# Editing a nanobody against a Vibrionaceae DUF2787 protein

The target is a DUF2787 domain-containing protein from Vibrionaceae.

Target sequence: MDKPTTKNSLNFKSNQFPISEKLYLSIENAVNQTTPKELPNALTINFRDTTYSAENGGFHPVEIMICRDSDNLWEISYITDFAYSGGPYPELGIELDFNFKHNTFQQMSLATTLLNTRDVIEFYQIWENNFLSYIAIGAFDQVKVSM

Starting nanobody, numbered sequentially along the chain: EVQLVESGGGVVQPGGSLRLSCAASGFTSSNDVMYWYRQAAGIERELIASIMWGDRTHYVDSVKGRFTISRDNSENTMYLQMNSLRAEDTGLYYCAKSPASLVNRPGINLEDLLVWGQGTLVTVSS

Here is the predicted structure of the unmutated complex.
């Protein structure tokens, strides 16, 4: 996809959860790879290492959903990380889910817990820093924005 | 246990070339991700290039077109070919490595998982 000639500027709502400015910029960069036409009220951004497989490993896919309200302010609805399952027919499934819309956190098959807790926030900050590092090293060779 | 040893640093004039080597000892895997970082005096260590599974490579903008990362898995050695060197390329060059199996450890910062070499000094001066 060619870079757009006009940048999309996304105004994000304040969030008590400590999502970094670098993460918001990564989302904005991904959206700016799209034609600058009227955006829908909800978008998903999918970061993928196309060489990731259950056999060979690689970088886990990440999906981020954003939505905007009637005041044209955007917010992140969820950030989800995926991994292949074990067994003879491995499939991608949710490994981590940071659900900001519902204030929930889930890790693999464990019980869903509240998102806005000290332990989950500290865990998220490490996860986010790693995700941003993966972007920086070029781990994701495919970034798709879907409407 | 894995150890990384860099070599090939030295003093060169602007426009010159150097080839750095990073020899790995101990167990290594062709699936490992390997990196070159550099550190100028008074500045934090910065990533400059990476080589991933399938030998897919990535470079920061300041070195694209001038530096080439490669590896020879049969000799457990990674290389950085540096051409058209500039004064701002002066610094300590570190190789680093992470096992593919330790990527995506969400409770541990990636940089804390890296195995680091000791560094090799590159000085670009006239």

Every structure and binding change here is a computational prediction, not a measurement.

1. Q: Is complex formation favoured or disfavoured by Ser50Phe in the binder's CDR2? A: Disfavoured, in the prediction. Ser50 hydrogen-bonds to the backbone of target Ile137. Phenylalanine has no hydroxyl to make that bond, its ring may be too large for the space, and the variant has no reliable pose. The starting design remains the incumbent, meaning the best so far.

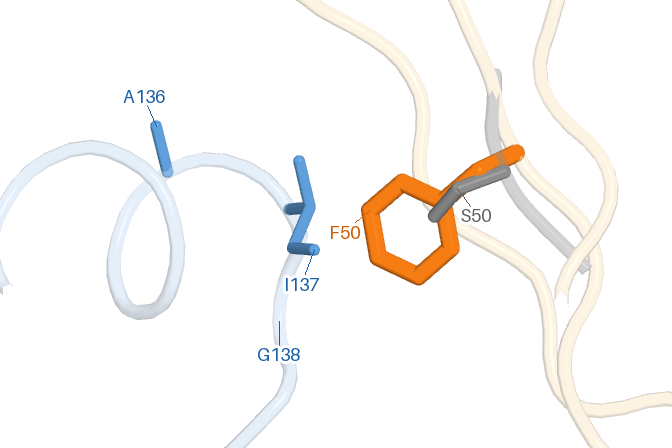
Ser50Phe beside target Ala136, Ile137 and Gly138, with the old side chain gray, the new one orange and target residues blue. Here and below, any dashes link polar atoms that lie close in one sampled model; the text counts only contacts that most of the models share.

2. Q: What impact does Arg56Val, also in CDR2, have on binding strength? A: Predicted strength decreases. Arg56 forms a salt bridge with target Asp49, hydrogen-bonds to the backbone of Gly138 and Ala139, and rests against Asp141. Valine lacks the charge and reach for those bonds, and the model cannot place this variant with confidence.

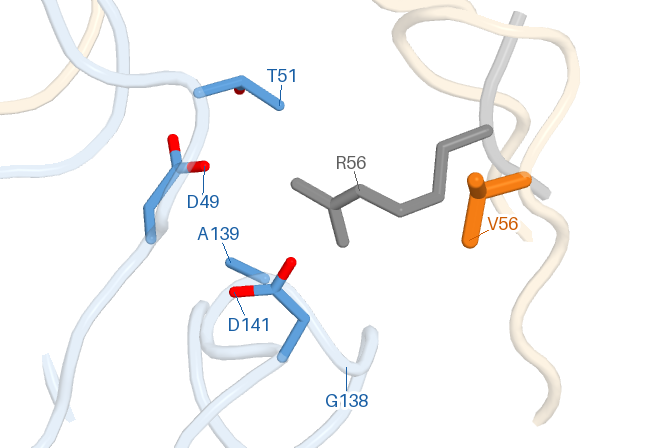
Arg56Val near target Asp49, Gly138, Ala139 and Asp141.

3. Q: Any binding benefit from Met52Tyr in CDR2? A: None, it is a predicted liability. Met52 lies against target Phe59 and Gly138. A rigid tyrosine may not fit where flexible methionine does, though there is no dependable pose to confirm this.

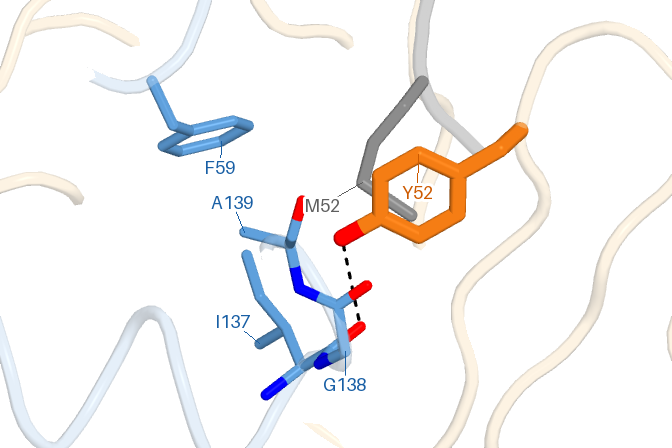
Met52Tyr with target Phe59 and Ile137 to Ala139.

4. Q: What is the net effect of Trp53Arg in CDR2? A: A large predicted gain in binding, and the variant becomes the incumbent. Tryptophan simply leans on target Thr51 and Asn56. Arginine keeps the Asn56 contact and hydrogen-bonds to the Thr51 side chain and the backbone of Thr51 and Gly57. This polar loop seems to reward hydrogen-bond donors, enough to outweigh binder Pro106 losing touch with target Leu96.

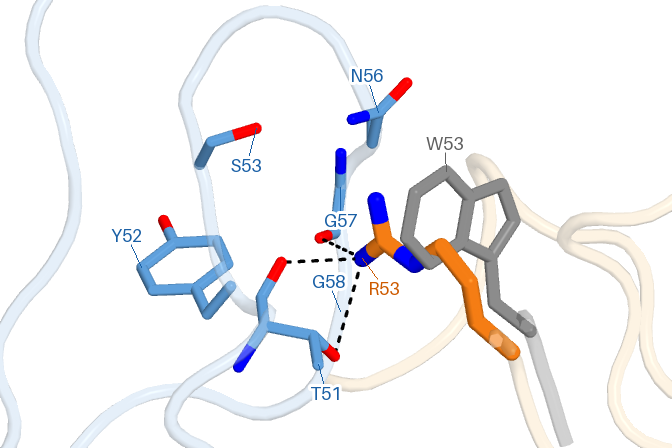
Trp53Arg against the target loop that includes Thr51, Asn56 and Gly57.

5. Q: Would Val103Ile in CDR3 hurt how the binder sticks? A: No, the model expects no real effect. Both side chains contact target Phe59, so the extra carbon appears to add little. Hydrogen bonds from binder Asn109 and Glu111 to target Asn129 appear without improving the result, and Val103 stays.

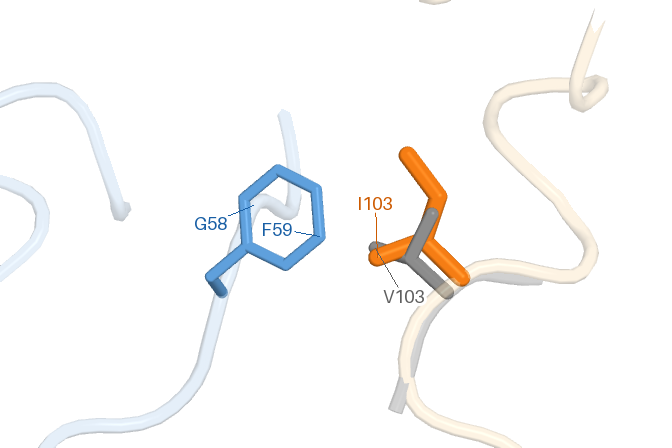
Val103Ile next to target Gly58 and Phe59.

6. Q: Does Met52His push affinity up or down? A: Neither direction, the prediction suggests. Methionine's contact with target Gly138 gives way to a hydrogen bond to the Ile137 backbone. CDR3 gains bonds to target Asn129 and Asn130 but loses one to Tyr134, and binder Arg56 loses its salt bridge with target Asp49. The changes may cancel out, and Met52 is kept.

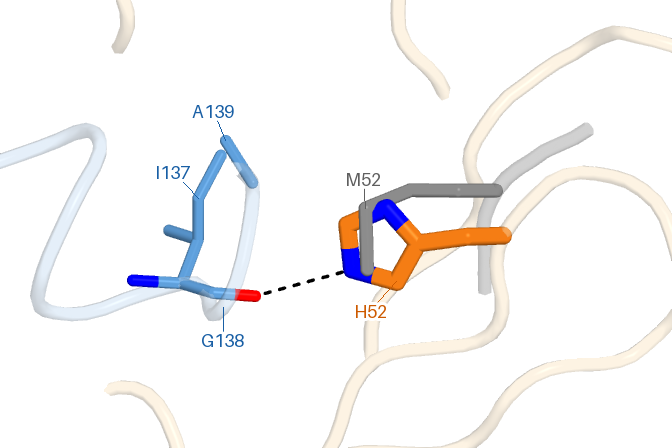
Met52His alongside target Ile137, Gly138 and Ala139.

7. Q: Does Tyr35Arg in CDR1 favour or disfavour the complex? A: It is predicted to disfavour it, so Tyr35 stays. Both residues meet target Ile137, but a charged group is probably a poorer partner for that hydrophobic side chain. The salt bridge from binder Arg56 to target Asp49 also disappears, and new packing by binder Leu47 and Ser50 apparently fails to compensate.

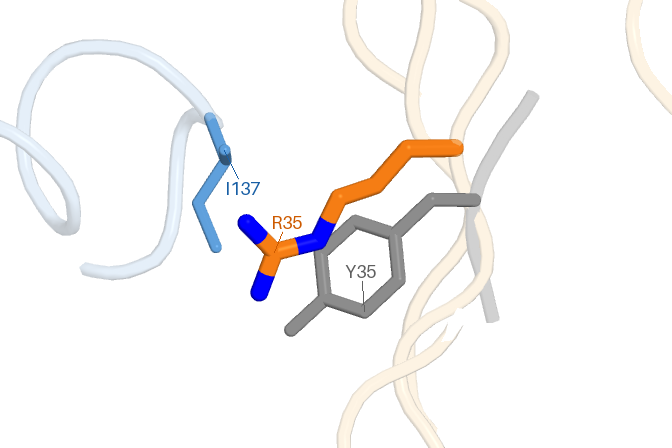
Tyr35Arg beside target Ile137.

8. Q: How does Leu110Val in CDR3 affect binding strength? A: Computed strength increases, making this the incumbent. Valine preserves the backbone hydrogen bond to target Asn130 and the contact with Tyr134, and also nestles against Asn130. The shorter, branched side chain may sit better on this helix. Elsewhere, a backbone bond to target Tyr134 passes from binder Asn104 to Val103, and binder Arg56 loses its bond to target Gly138.

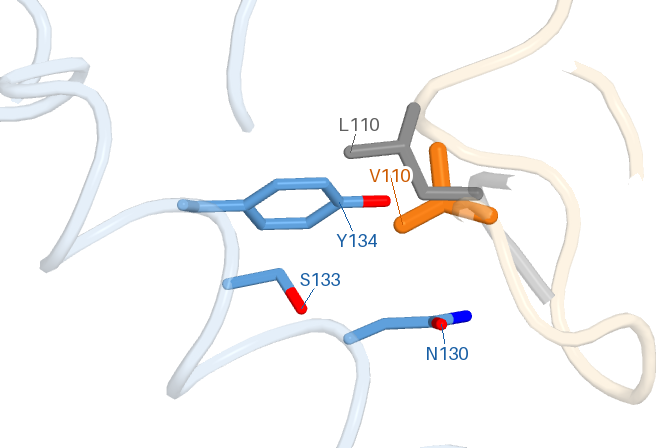
Leu110Val with target Asn130, Ser133 and Tyr134.

9. Q: Does Met52Leu bring any binding benefit? A: No benefit and no harm are predicted. Leucine touches target Phe59 and Ala139 in place of Gly138, while binder Arg56 regains its bond to target Gly138. One medium-sized hydrophobic residue seems as good as the other, and the incumbent is unchanged.

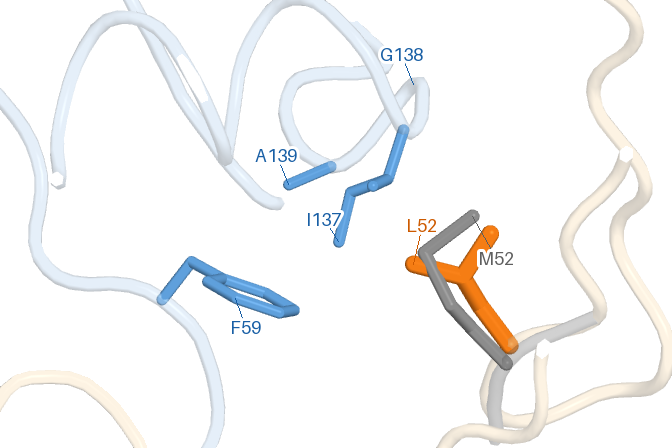
Met52Leu among target Phe59, Ile137, Gly138 and Ala139.

10. Q: What is the net effect when the incumbent takes Arg56Asn? A: A large loss in predicted binding. In the incumbent, Arg56 forms salt bridges with target Asp49 and Asp141 and bonds to the Ala139 backbone. Asparagine is polar but short and neutral, so it probably cannot span these acids. No trustworthy pose emerges.

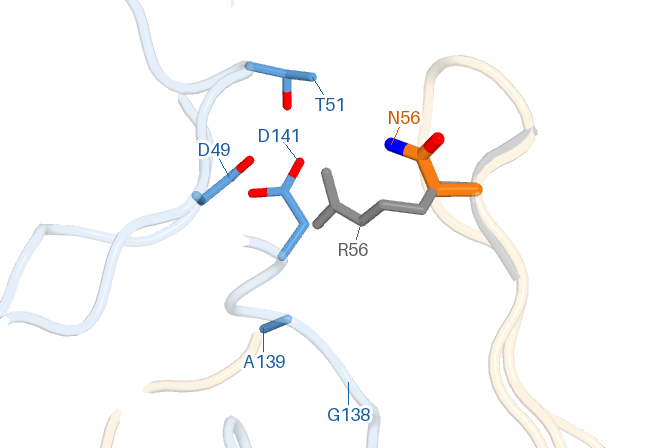
Arg56Asn laid onto the earlier design's pose, near target Asp49, Ala139 and Asp141.

11. Q: Would Gly107Val in CDR3 hurt the binder's grip? A: Yes, it is predicted to hurt badly. Gly107 only grazes target Phe123 and Ile126. The valine variant cannot be placed reliably, so the cause is uncertain: there may be no room for a side chain, or the loop may need glycine's backbone flexibility.

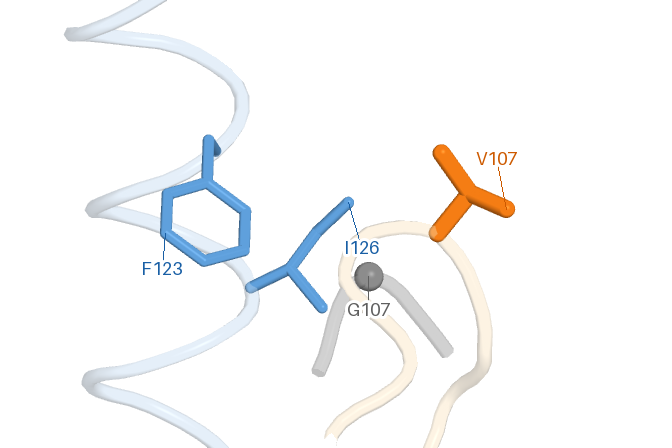
Gly107Val facing target Phe123 and Ile126.

12. Q: Which way does His58Ser in CDR2 move affinity? A: Down, according to the model, so His58 stays. Histidine hydrogen-bonds to the backbone of target Ala136 and lies against Ile137 and Gly138, whereas serine hardly reaches any of them. Binder Arg53 also loses its bonds to the backbone of target Thr51 and Gly57, suggesting that histidine helps seat the rest of CDR2.

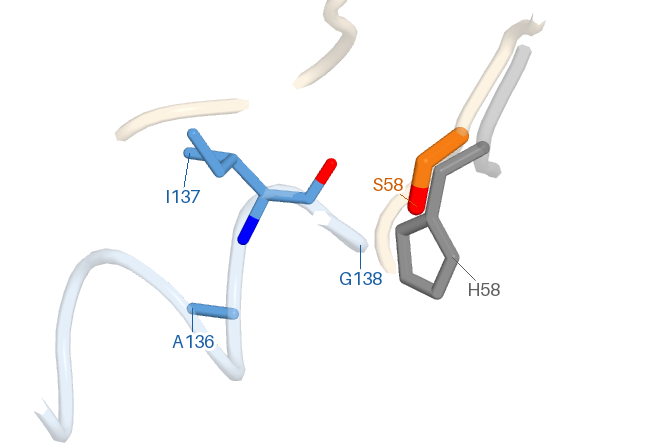
His58Ser next to target Ala136, Ile137 and Gly138.

13. Q: Is complex formation favoured or disfavoured by Arg56Tyr? A: Strongly disfavoured, in the prediction. Tyrosine offers bulk and a hydroxyl, but no positive charge for target Asp49 and Asp141. The model finds no convincing arrangement, and size alone appears not to replace arginine.

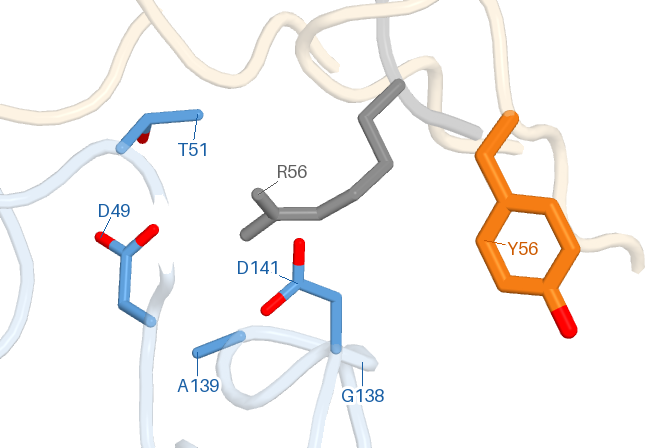
Arg56Tyr with target Asp49, Thr51, Ala139 and Asp141.

14. Q: What does Arg56Gln do to binding strength? A: Predicted strength falls sharply, again without a reliable pose. Glutamine is longer than asparagine and can donate hydrogen bonds, but cannot form arginine's salt bridges. Lost charge, perhaps together with lost reach, would explain every replacement tried here. The incumbent keeps Arg56.

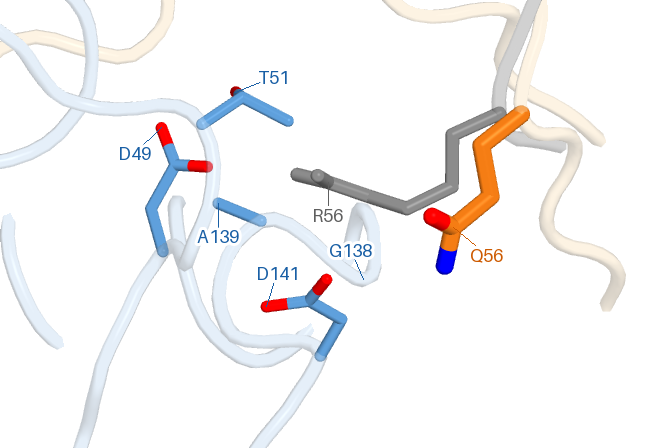
Arg56Gln overlaid on the earlier design's pose, beside target Asp49, Ala139 and Asp141.

15. Q: Any binding benefit from Val103Met? A: The model sees neither benefit nor harm. Methionine contacts target Phe59 and Tyr134, as valine does, and the backbone bond to Tyr134 shifts from binder position 103 back to Asn104. The site seems to accept several hydrophobic shapes, and valine is retained.

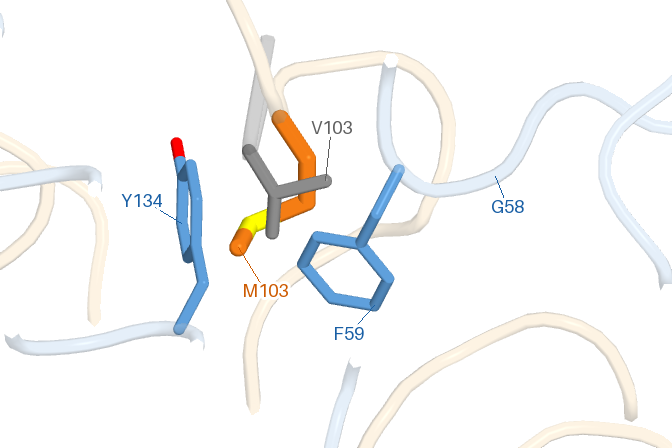
Val103Met near target Gly58, Phe59 and Tyr134.

16. Q: What is the net effect of Val33Ile in CDR1? A: Essentially none on predicted binding. Either residue rests on target Phe59, and no other contact changes. The incumbent stands.

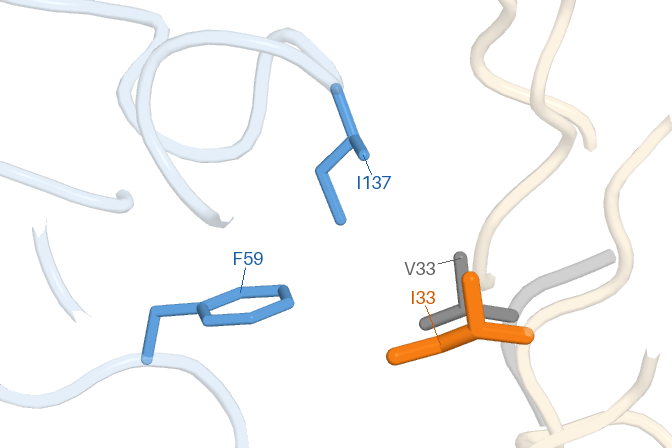
Val33Ile with target Phe59 and Ile137.

17. Q: Would Ser98Leu in CDR3 hurt how the binder sticks? A: No, it is predicted to help greatly, and the variant becomes the incumbent. Serine has no consistent target contact and leucine only brushes target Tyr134, so direct contact does not explain the gain. Leucine may instead help shape CDR3. Binder Asn104 gains hydrogen bonds to target His60 and Tyr134, while binder Val103 loses its bond to that tyrosine and Val110 its packing against it. Binder Ser50 also settles against target Ile137.

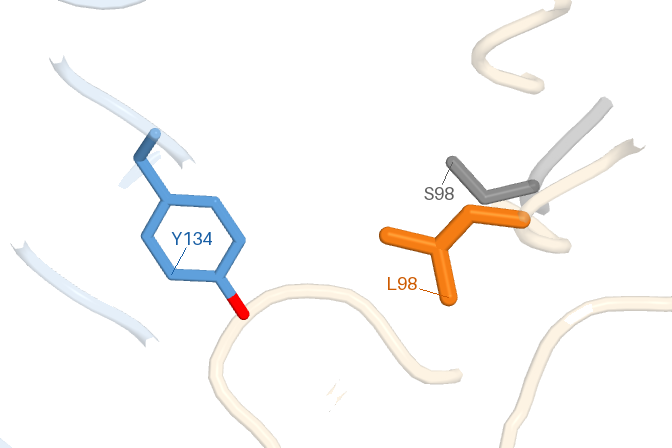
Ser98Leu beside target Tyr134.

The best design overall is Trp53Arg/Ser98Leu/Leu110Val. It has a confidently modelled interface and is predicted to bind far better than the start.

Final sequence: EVQLVESGGGVVQPGGSLRLSCAASGFTSSNDVMYWYRQAAGIERELIASIMRGDRTHYVDSVKGRFTISRDNSENTMYLQMNSLRAEDTGLYYCAKLPASLVNRPGINVEDLLVWGQGTLVTVSS

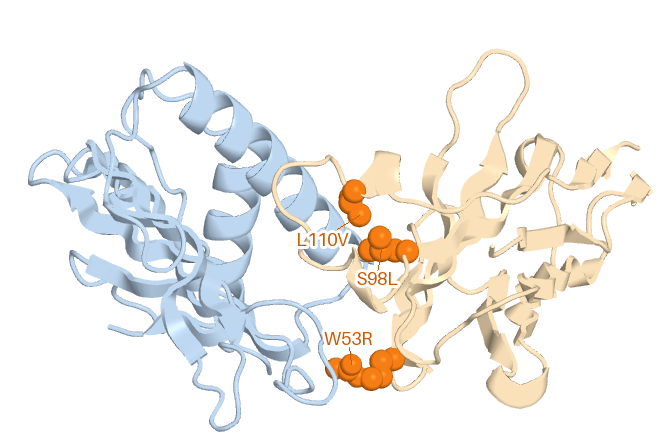
The whole final complex, with the target pale blue, the binder pale orange and the side chains that differ from the start as orange spheres.

So what does this target want from a binder? In CDR2, the predictions favour arginine at 56 to pair with target Asp49 and Asp141, and arginine at 53 to hydrogen-bond to the target loop from Thr51 to Gly57. Around target Ile137, they prefer the binder's small Ser50, aromatic Tyr35 and hydrogen-bonding His58 to the alternatives tried.

In CDR3, the predictions favour leucine at 98, glycine at 107 and a compact valine at 110, possibly because these fit the loop to the target helix. Binder Asn104 bonds to target Gly58, His60 and Tyr134, and binder residues 108 to 111 bond along target Asn129, Asn130 and Ser133, although no step tests those bonds in isolation.

Near target Phe59 there is some freedom but no predicted gain: binder position 33 accepts valine or isoleucine, 103 accepts those or methionine, and 52 accepts methionine, leucine or histidine. The predictions argue against large aromatic rings at binder positions 50 and 52, arginine at 35 and serine at 58, and most strongly against valine at 107 or a neutral residue at 56.